# Nanobody substitutions against Sistotremastrum replication factor A protein 3

The target was replication factor A protein 3 from Sistotremastrum: MATTATPVFPTDTRVTGDMLADFVGERVRIVGKVSQIDTQTASLRLGDNELVDLKLSEGVVITDSIIEVVGILEARRVLRVDRLLNMGEDEGVIEISDKTTRLMHKPQFANMFGSMYGDHPARYARAVRAETDEARSQS

The starting nanobody, numbered sequentially along its chain, was: EVQLVESGGGLVQAGGSLRLSCAASGSISSIYVMGWYRQAPGKQRVVVASITSNGLTQYSNSVKGRFTISRDNAKNTVYLQMNSLKPEDTAVYYCWLLGGDAKKYWGQGTQVTVSS

Predicted complex (target, then binder):
Amino acid sequence: MATTATPVFPTDTRVTGDMLADFVGERVRIVGKVSQIDTQTASLRLGDNELVDLKLSEGVVITDSIIEVVGILEARRVLRVDRLLNMGEDEGVIEISDKTTRLMHKPQFANMFGSMYGDHPARYARAVRAETDEARSQS
Amino acid sequence: EVQLVESGGGLVQAGGSLRLSCAASGSISSIYVMGWYRQAPGKQRVVVASITSNGLTQYSNSVKGRFTISRDNAKNTVYLQMNSLKPEDTAVYYCWLLGGDAKKYWGQGTQVTVSS
């Protein structure tokens, strides 16, 4: 059971666009290029050309084309942002970030530090349960 | 198609004050952020301050407490009040904006010179 005390620092998991469907409801960290902005919302293009709708919280300000955002993934393409880092104008940052993220997700590295994703044991249990539920629900 | 016109630069003694203005004109559907960068001789252009259309401000550490950014959304104009000026504030100050289309636009710059 991963329902212990409230964490002092909320954990997040780095993901790429193709991973988003597996992390709905989780706190994620993504990097991409901004394409549409107002004070409450923005559109973010990830390295795999997925577009994600950002809901911007109070105090979040975009000034750069490339940003890293952290928040709760409310739906496959909707992220409620609570933290943002402006990362300049070089789209190459997205590619580097995606490569690093994919490395972190490889099976041989997933348990390297035990808590790489915060609730790592709980995430494994959720992933196994999801696969089991899917098998059971198929016709 | 977007034009930014800065004004208010000049020469001032250390400890003095200046107020910069920058008006945006042209074909802009929306303006999300306006702000100021500066470039000292022989150095790269660096951020000074920014302000969103709903009034959120950010400042570089080197100017916090001395500079105040403000904007008039109706006139698409941003202001930079510079107090307690130091010789290291000497630079060309560039107005910039970020549109809702995520495109950045830059002014031609205004010289600020702070004498000791």

All structures and outcomes described here were predicted by computation, and none was measured.

## The target's strand at Ile37 and loop at Val61

The first design applied V33R/S53F/G100L to the starting binder, the initial incumbent. Binder Val33 had grazed target Val61 and Ile62, Ser53 had brushed target Thr39, and Gly100 had shared a backbone hydrogen bond with target Ile37. Against the target, the variant was predicted to perform far worse. Leu100 kept that bond, and Arg33 and Phe53 packed against target Val61 and Thr39, but binder Tyr32 and Thr52 lost packing, perhaps displaced by the added bulk.

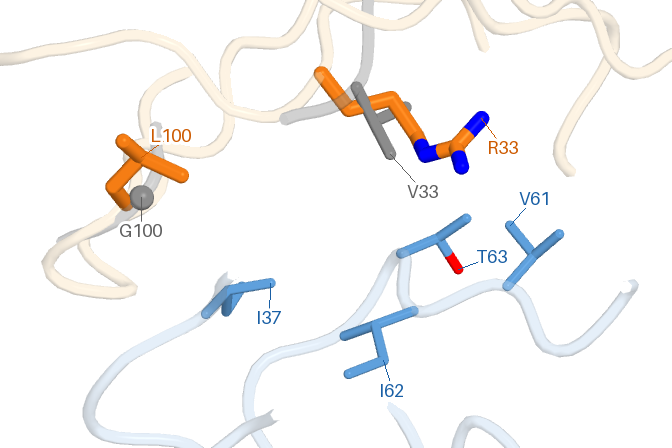
G100L and V33R near target Ile37 and Val61, with old side chains gray, new ones orange and target residues blue. Each close-up shows one of several predicted models, with close polar atoms joined by dashes; the text goes by what most predictions agree on, which may be fewer bonds.

In Q58F/A102I, binder Gln58 had rested on target Val61, and Ala102 on target Val34, Ser35 and Ile37. With these substitutions, binding was expected to decrease sharply. No reliable binding arrangement emerged, though isoleucine may have been too large for the site against the strand.

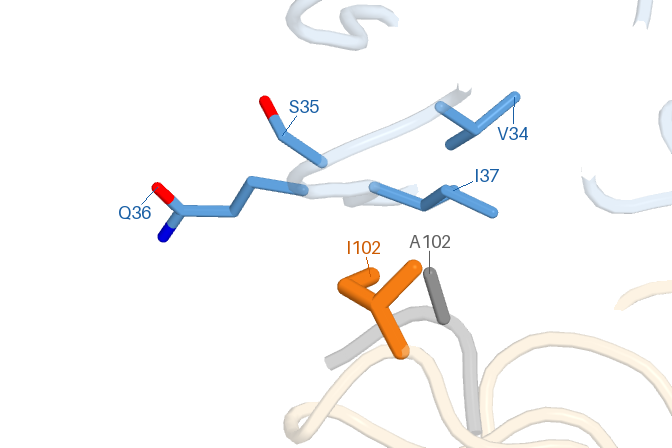
A102I beside target Val34, Ser35 and Ile37.

V33T/Q58G/L98R changed two binder residues near target Val61, along with Leu98, which had lain against target Ile37, Ile62 and Thr63. Predicted binding worsened greatly. The binder could not be placed with confidence, possibly because arginine brought a charge into a largely nonpolar patch.

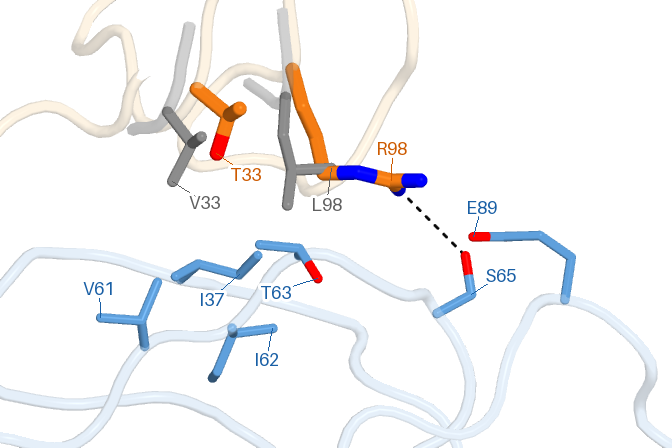
L98R and V33T near target Ile37, Val61, Ile62 and Thr63.

S53H/D101T/A102S replaced binder Ser53, Asp101, which had skimmed target Ser35 and Gln36, and the closely packed Ala102. The model left this binder much less able to bind. Its placement was uncertain, so contacts offered no explanation.

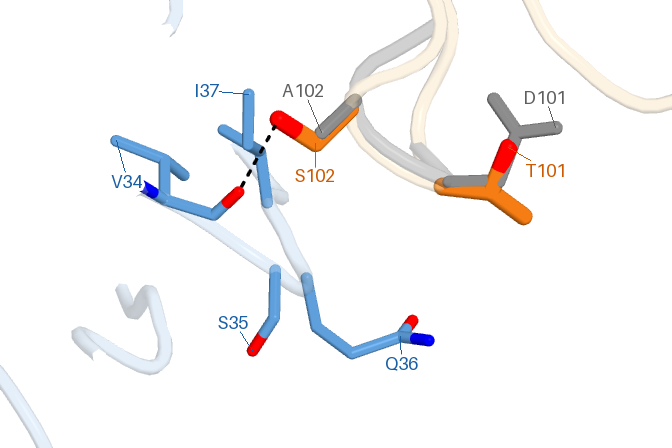
A102S and D101T along target Val34 to Ile37.

In N54R/L98I, binder Asn54 had packed against target Thr39, and Leu98 had spanned target Ile37, Ile62 and Thr63. Under these substitutions, computed binding was worse. Arg54 only grazed target Thr39 and Glu58, Ile98 retained Thr63 alone, and binder Tyr32 lost target Asp38 and Thr39. Isoleucine branches nearer the backbone than leucine, which may have shortened its reach.

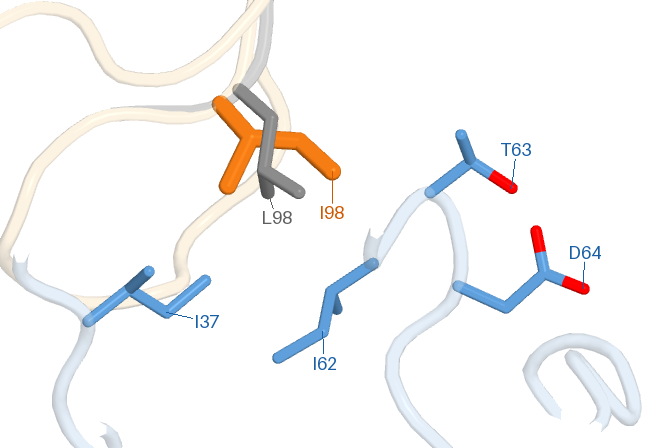
L98I near target Ile37, Ile62 and Thr63.

## The acidic residues and the patch around Ile62

L56F/G100K/K104M altered binder Leu56, which had covered target Gly59 and Val61, together with Gly100 and Lys104. That lysine had bonded to the backbone of target Thr63 and formed salt bridges with Asp64 and Glu89. In silico, affinity declined steeply. No dependable complex was obtained, and methionine's inability to replace those polar interactions was a plausible cause.

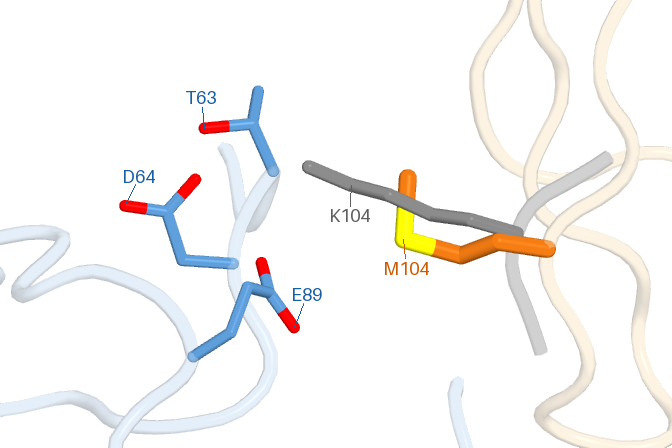
K104M, overlaid on the incumbent's pose, near target Thr63, Asp64 and Glu89.

Y32F/L56N/W96Y changed binder Leu56, Trp96, which had touched target Thr63, and Tyr32, which had packed against target Ile37, Asp38, Thr39 and Ile62 while hydrogen bonding to the Ile62 backbone. The variant was predicted to perform far worse than the incumbent. Its orientation was unresolved, but phenylalanine lacks the hydroxyl that probably made this bond.

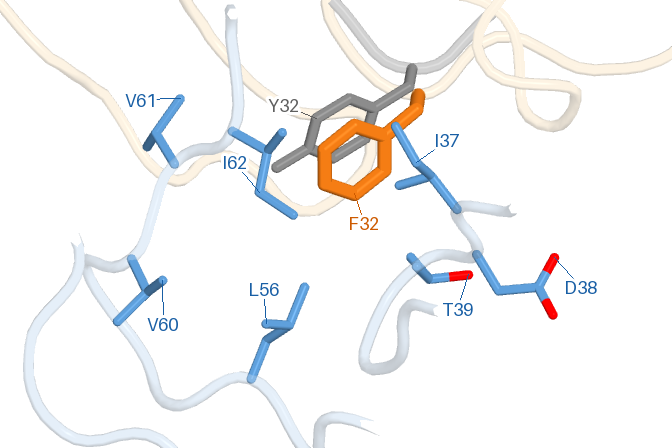
Y32F amid target Ile37, Asp38, Thr39 and Ile62.

L98F/G100K replaced binder Leu98, on the patch around target Ile62, and Gly100, backbone-bonded to target Ile37. Binding was expected to increase, and this design became the incumbent. Phe98 kept leucine's contacts and reached target Asp64. Lys100 preserved the backbone bond, packed against target Ile37 and Asp38, and formed a salt bridge with Asp38, while binder Tyr32 lost target Thr39. Broader packing and charge pairing probably both helped, although G100K had not sufficed alongside L56F/K104M.

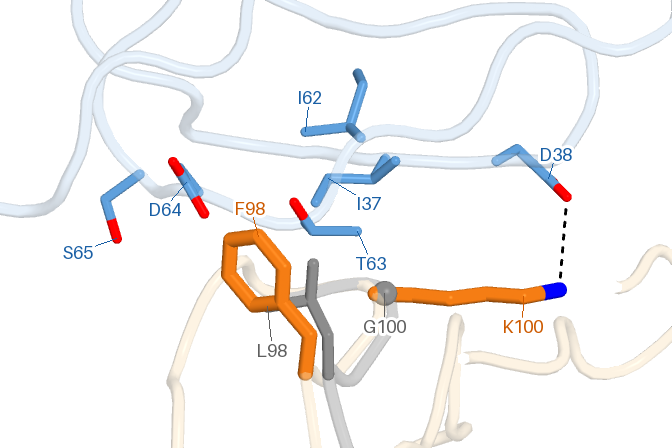
L98F and G100K near target Ile37, Asp38, Ile62 and Asp64.

In Y32L/L56F/G99E, binder Tyr32 had bonded to target Ile62, Leu56 had covered target Gly59 and Val61, and Gly99 had brushed target Ile37. Modelled binding worsened markedly. No convincing arrangement was found. Leucine could not supply a side-chain hydrogen bond, and glutamate may have been repelled by target Asp38.

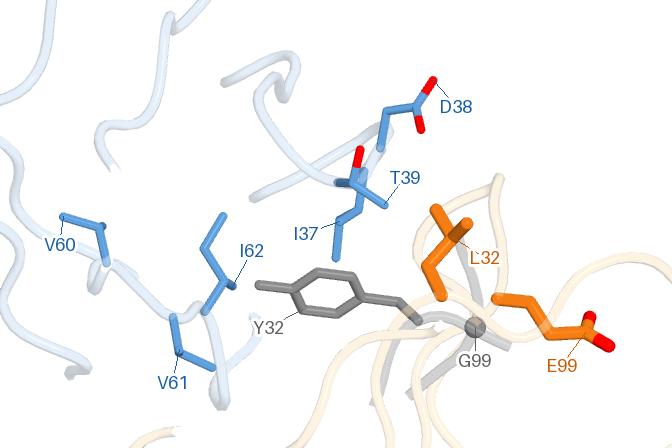
Y32L and G99E near target Ile37, Asp38 and Ile62.

Y32D/G99N/D101Y again changed binder Tyr32 and Gly99, adding Asp101 from beside target Ser35 and Gln36. The variant was predicted to be far less able to bind. Tyr101 packed against target Gln36 and binder Ile31 reached target Asp38, but Asp32 made no stable contact, Asn99 only grazed target Ile37, and Lys100 lost its packing and salt bridge. The short, acidic Asp32 seemed a poor match for a site bordered by target Asp38.

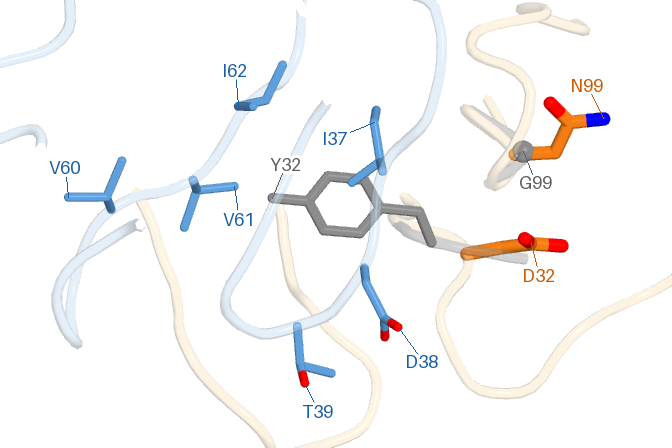
Y32D and G99N near target Ile37, Asp38 and Ile62.

V33T/K104N replaced binder Val33, at the edge of target Val61 and Ile62, and Lys104, paired with target Asp64 and Glu89. Under this pair, predicted binding was much worse. The complex was poorly defined. As with methionine, the loss of positive charge at binder position 104 may have mattered.

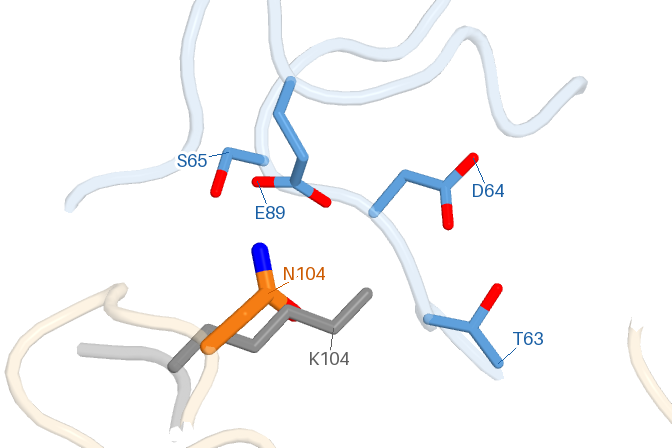
K104N, overlaid on the incumbent's pose, near target Thr63, Asp64 and Glu89.

In F98Q/A102W, binder Phe98 had covered target Ile37 and Ile62 to Asp64, and Ala102 had sat against target Val34, Ser35 and Ile37. In silico, affinity fell far below the incumbent's. No trustworthy placement resulted. Glutamine offered less nonpolar surface, and tryptophan probably crowded the strand.

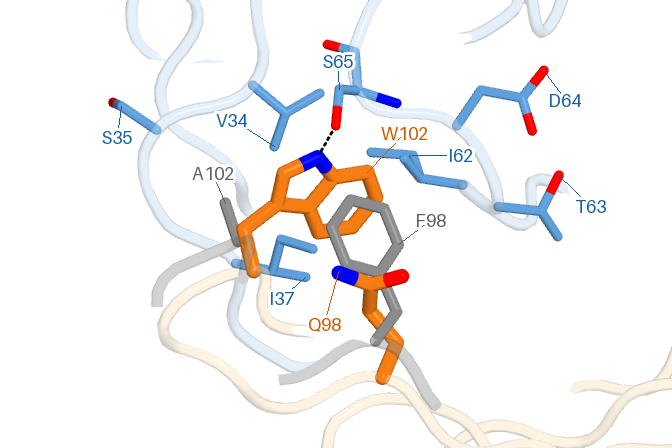
A102W and F98Q near target Val34, Ser35, Ile37 and Ile62.

F98A/K100L exchanged the same binder phenylalanine and the lysine paired with target Asp38. The variant was predicted to perform far worse. It had no clear binding mode, plausibly because alanine left the nonpolar patch uncovered and leucine could form no salt bridge.

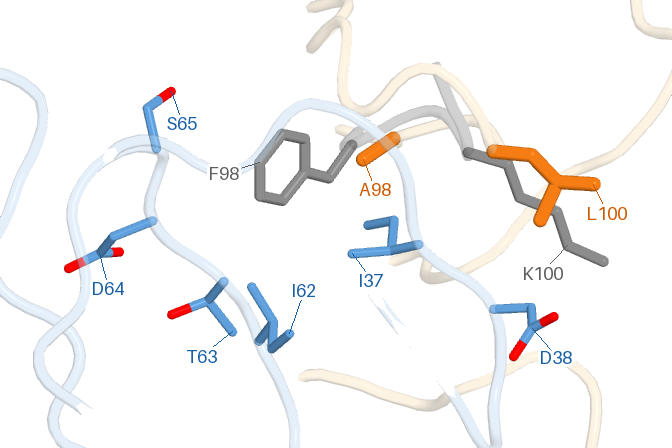
K100L and F98A near target Ile37, Asp38 and Ile62.

## CDR2 and the target loops at Thr39 and Gly59

In S50A/L56Y/Q58M, binder Ser50 had grazed target Val61 and Thr63, Leu56 had covered target Gly59 and Val61, and Gln58 had rested on Val61. Binding was expected to increase, and all three substitutions were carried forward. Ala50 remained peripheral, Tyr56 lay against target Glu58 and Gly59, and Met58 against target Val61 and Thr63. Binder Tyr37 gained a hydrogen bond to target Asp64 as Lys104 lost that salt bridge, while Phe98 reached target Val34 and Tyr32 touched Thr39 again. Fuller coverage of the loop may have explained the gain.

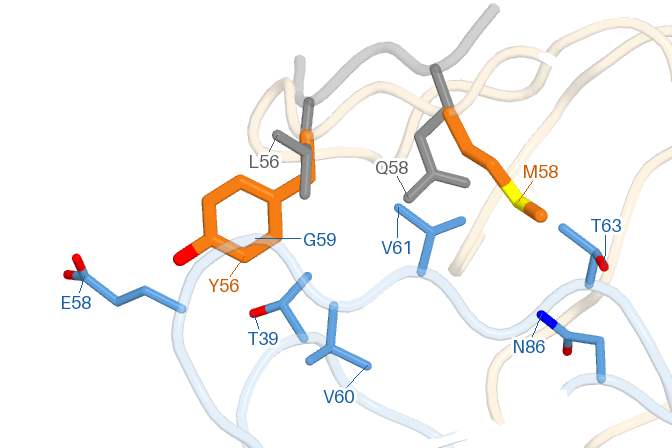
L56Y and Q58M along target Glu58, Gly59, Val61 and Thr63.

V33E/S53Y/W96S changed binder Val33 and Ser53, lightly touching target Val61 and Thr39 respectively, and Trp96, packed against target Thr63. Predicted binding improved, giving a new incumbent. Tyr53 packed against target Asp38 and Thr39 and hydrogen bonded to Asp38, which phenylalanine's side chain could not have done. Glu33 stayed marginal and Ser96 made no lasting contact, while binder Val47 reached target Thr63 and Lys100 lost its packing on target Ile37. Tyr53 was a likely contributor, although its effect was not isolated.

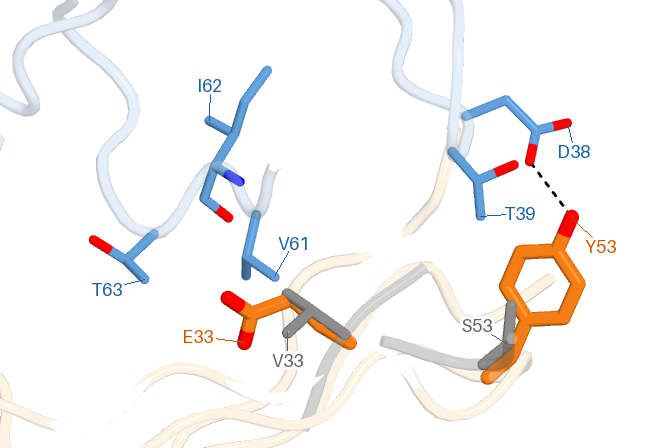
S53Y and V33E near target Asp38, Thr39 and Val61 to Thr63.

Y32W/K100Y/A102H replaced binder Tyr32, Lys100 and Ala102, which had surrounded target Ile37 and Asp38. The model left this binder far less able to bind. No secure placement emerged, and both the missing charge and crowding by three bulky rings were possible reasons.

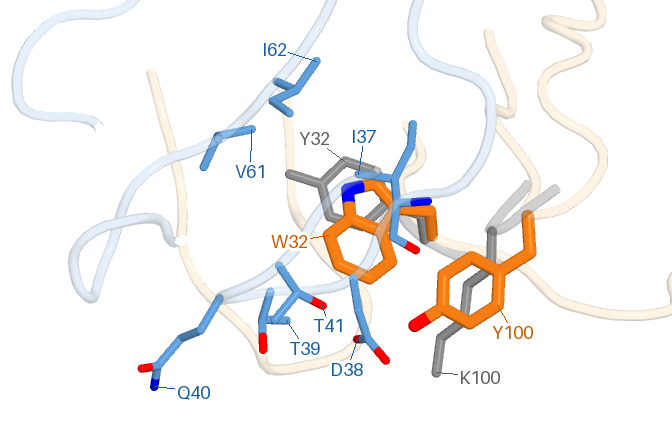
Y32W and K100Y, overlaid on the incumbent's pose, near target Ile37, Asp38 and Ile62.

In Y32W/A50N/Y56K, binder Tyr32 had bonded to target Ile62, Ala50 had skimmed target Val61 and Thr63, and Tyr56 had covered target Glu58 and Gly59. Under these substitutions, computed binding was far worse. Trp32 retained the bond and packed well, but Asn50 and Lys56 merely brushed target Thr63 and Glu58. The binder shifted, losing the Tyr37 bond to target Asp64, the Tyr53 bond to target Asp38 and the Val47 contact with target Thr63. These losses probably outweighed the contacts that remained.

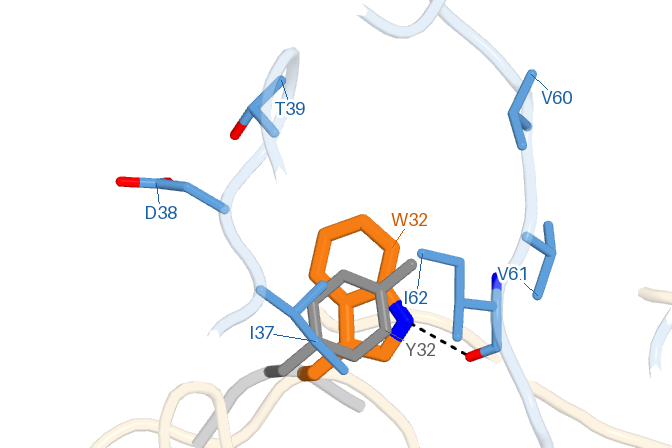
Y32W amid target Ile37, Asp38, Thr39 and Ile62.

## Requirements of the binding site

The best design carried V33E/S50A/S53Y/L56Y/Q58M/W96S/L98F/G100K. Its interface was modelled with confidence, and it was predicted to bind far better than the starting nanobody.

Its sequence was: EVQLVESGGGLVQAGGSLRLSCAASGSISSIYEMGWYRQAPGKQRVVVAAITYNGYTMYSNSVKGRFTISRDNAKNTVYLQMNSLKPEDTAVYYCSLFGKDAKKYWGQGTQVTVSS

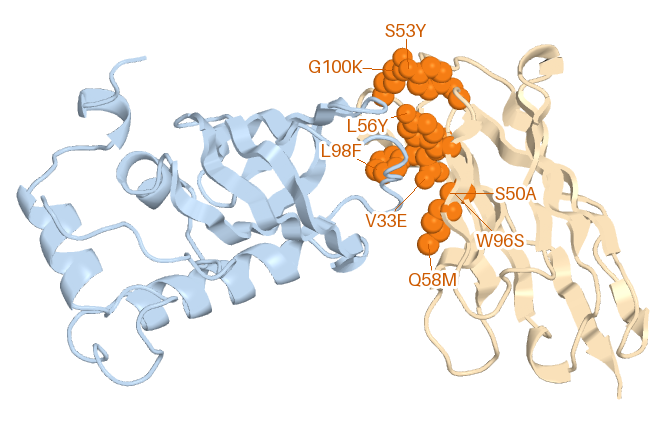
The whole final complex, with the target pale blue, the binder pale orange and side chains differing from the start as orange spheres.

Because substitutions were always made in groups, the preferences at single positions remained inferences. The predictions favored a binder that covered target Ile37, Ile62 and Thr63 with phenylalanine at position 98, and that kept Tyr32 to pack nearby and bond to the Ile62 backbone. The target's acidic rim was best matched by binder Lys100 and Tyr53 at Asp38, Lys104 at Glu89, and framework Tyr37 at Asp64. Binder Tyr56 and Met58 suited the target loop from Glu58 to Val61, and the small Ala102 suited the adjacent strand.

The predictions disfavored designs that replaced binder Tyr32 or Gly99, enlarged Ala102, removed the charge of Lys100 or Lys104, or put a small, polar or beta-branched residue at position 98.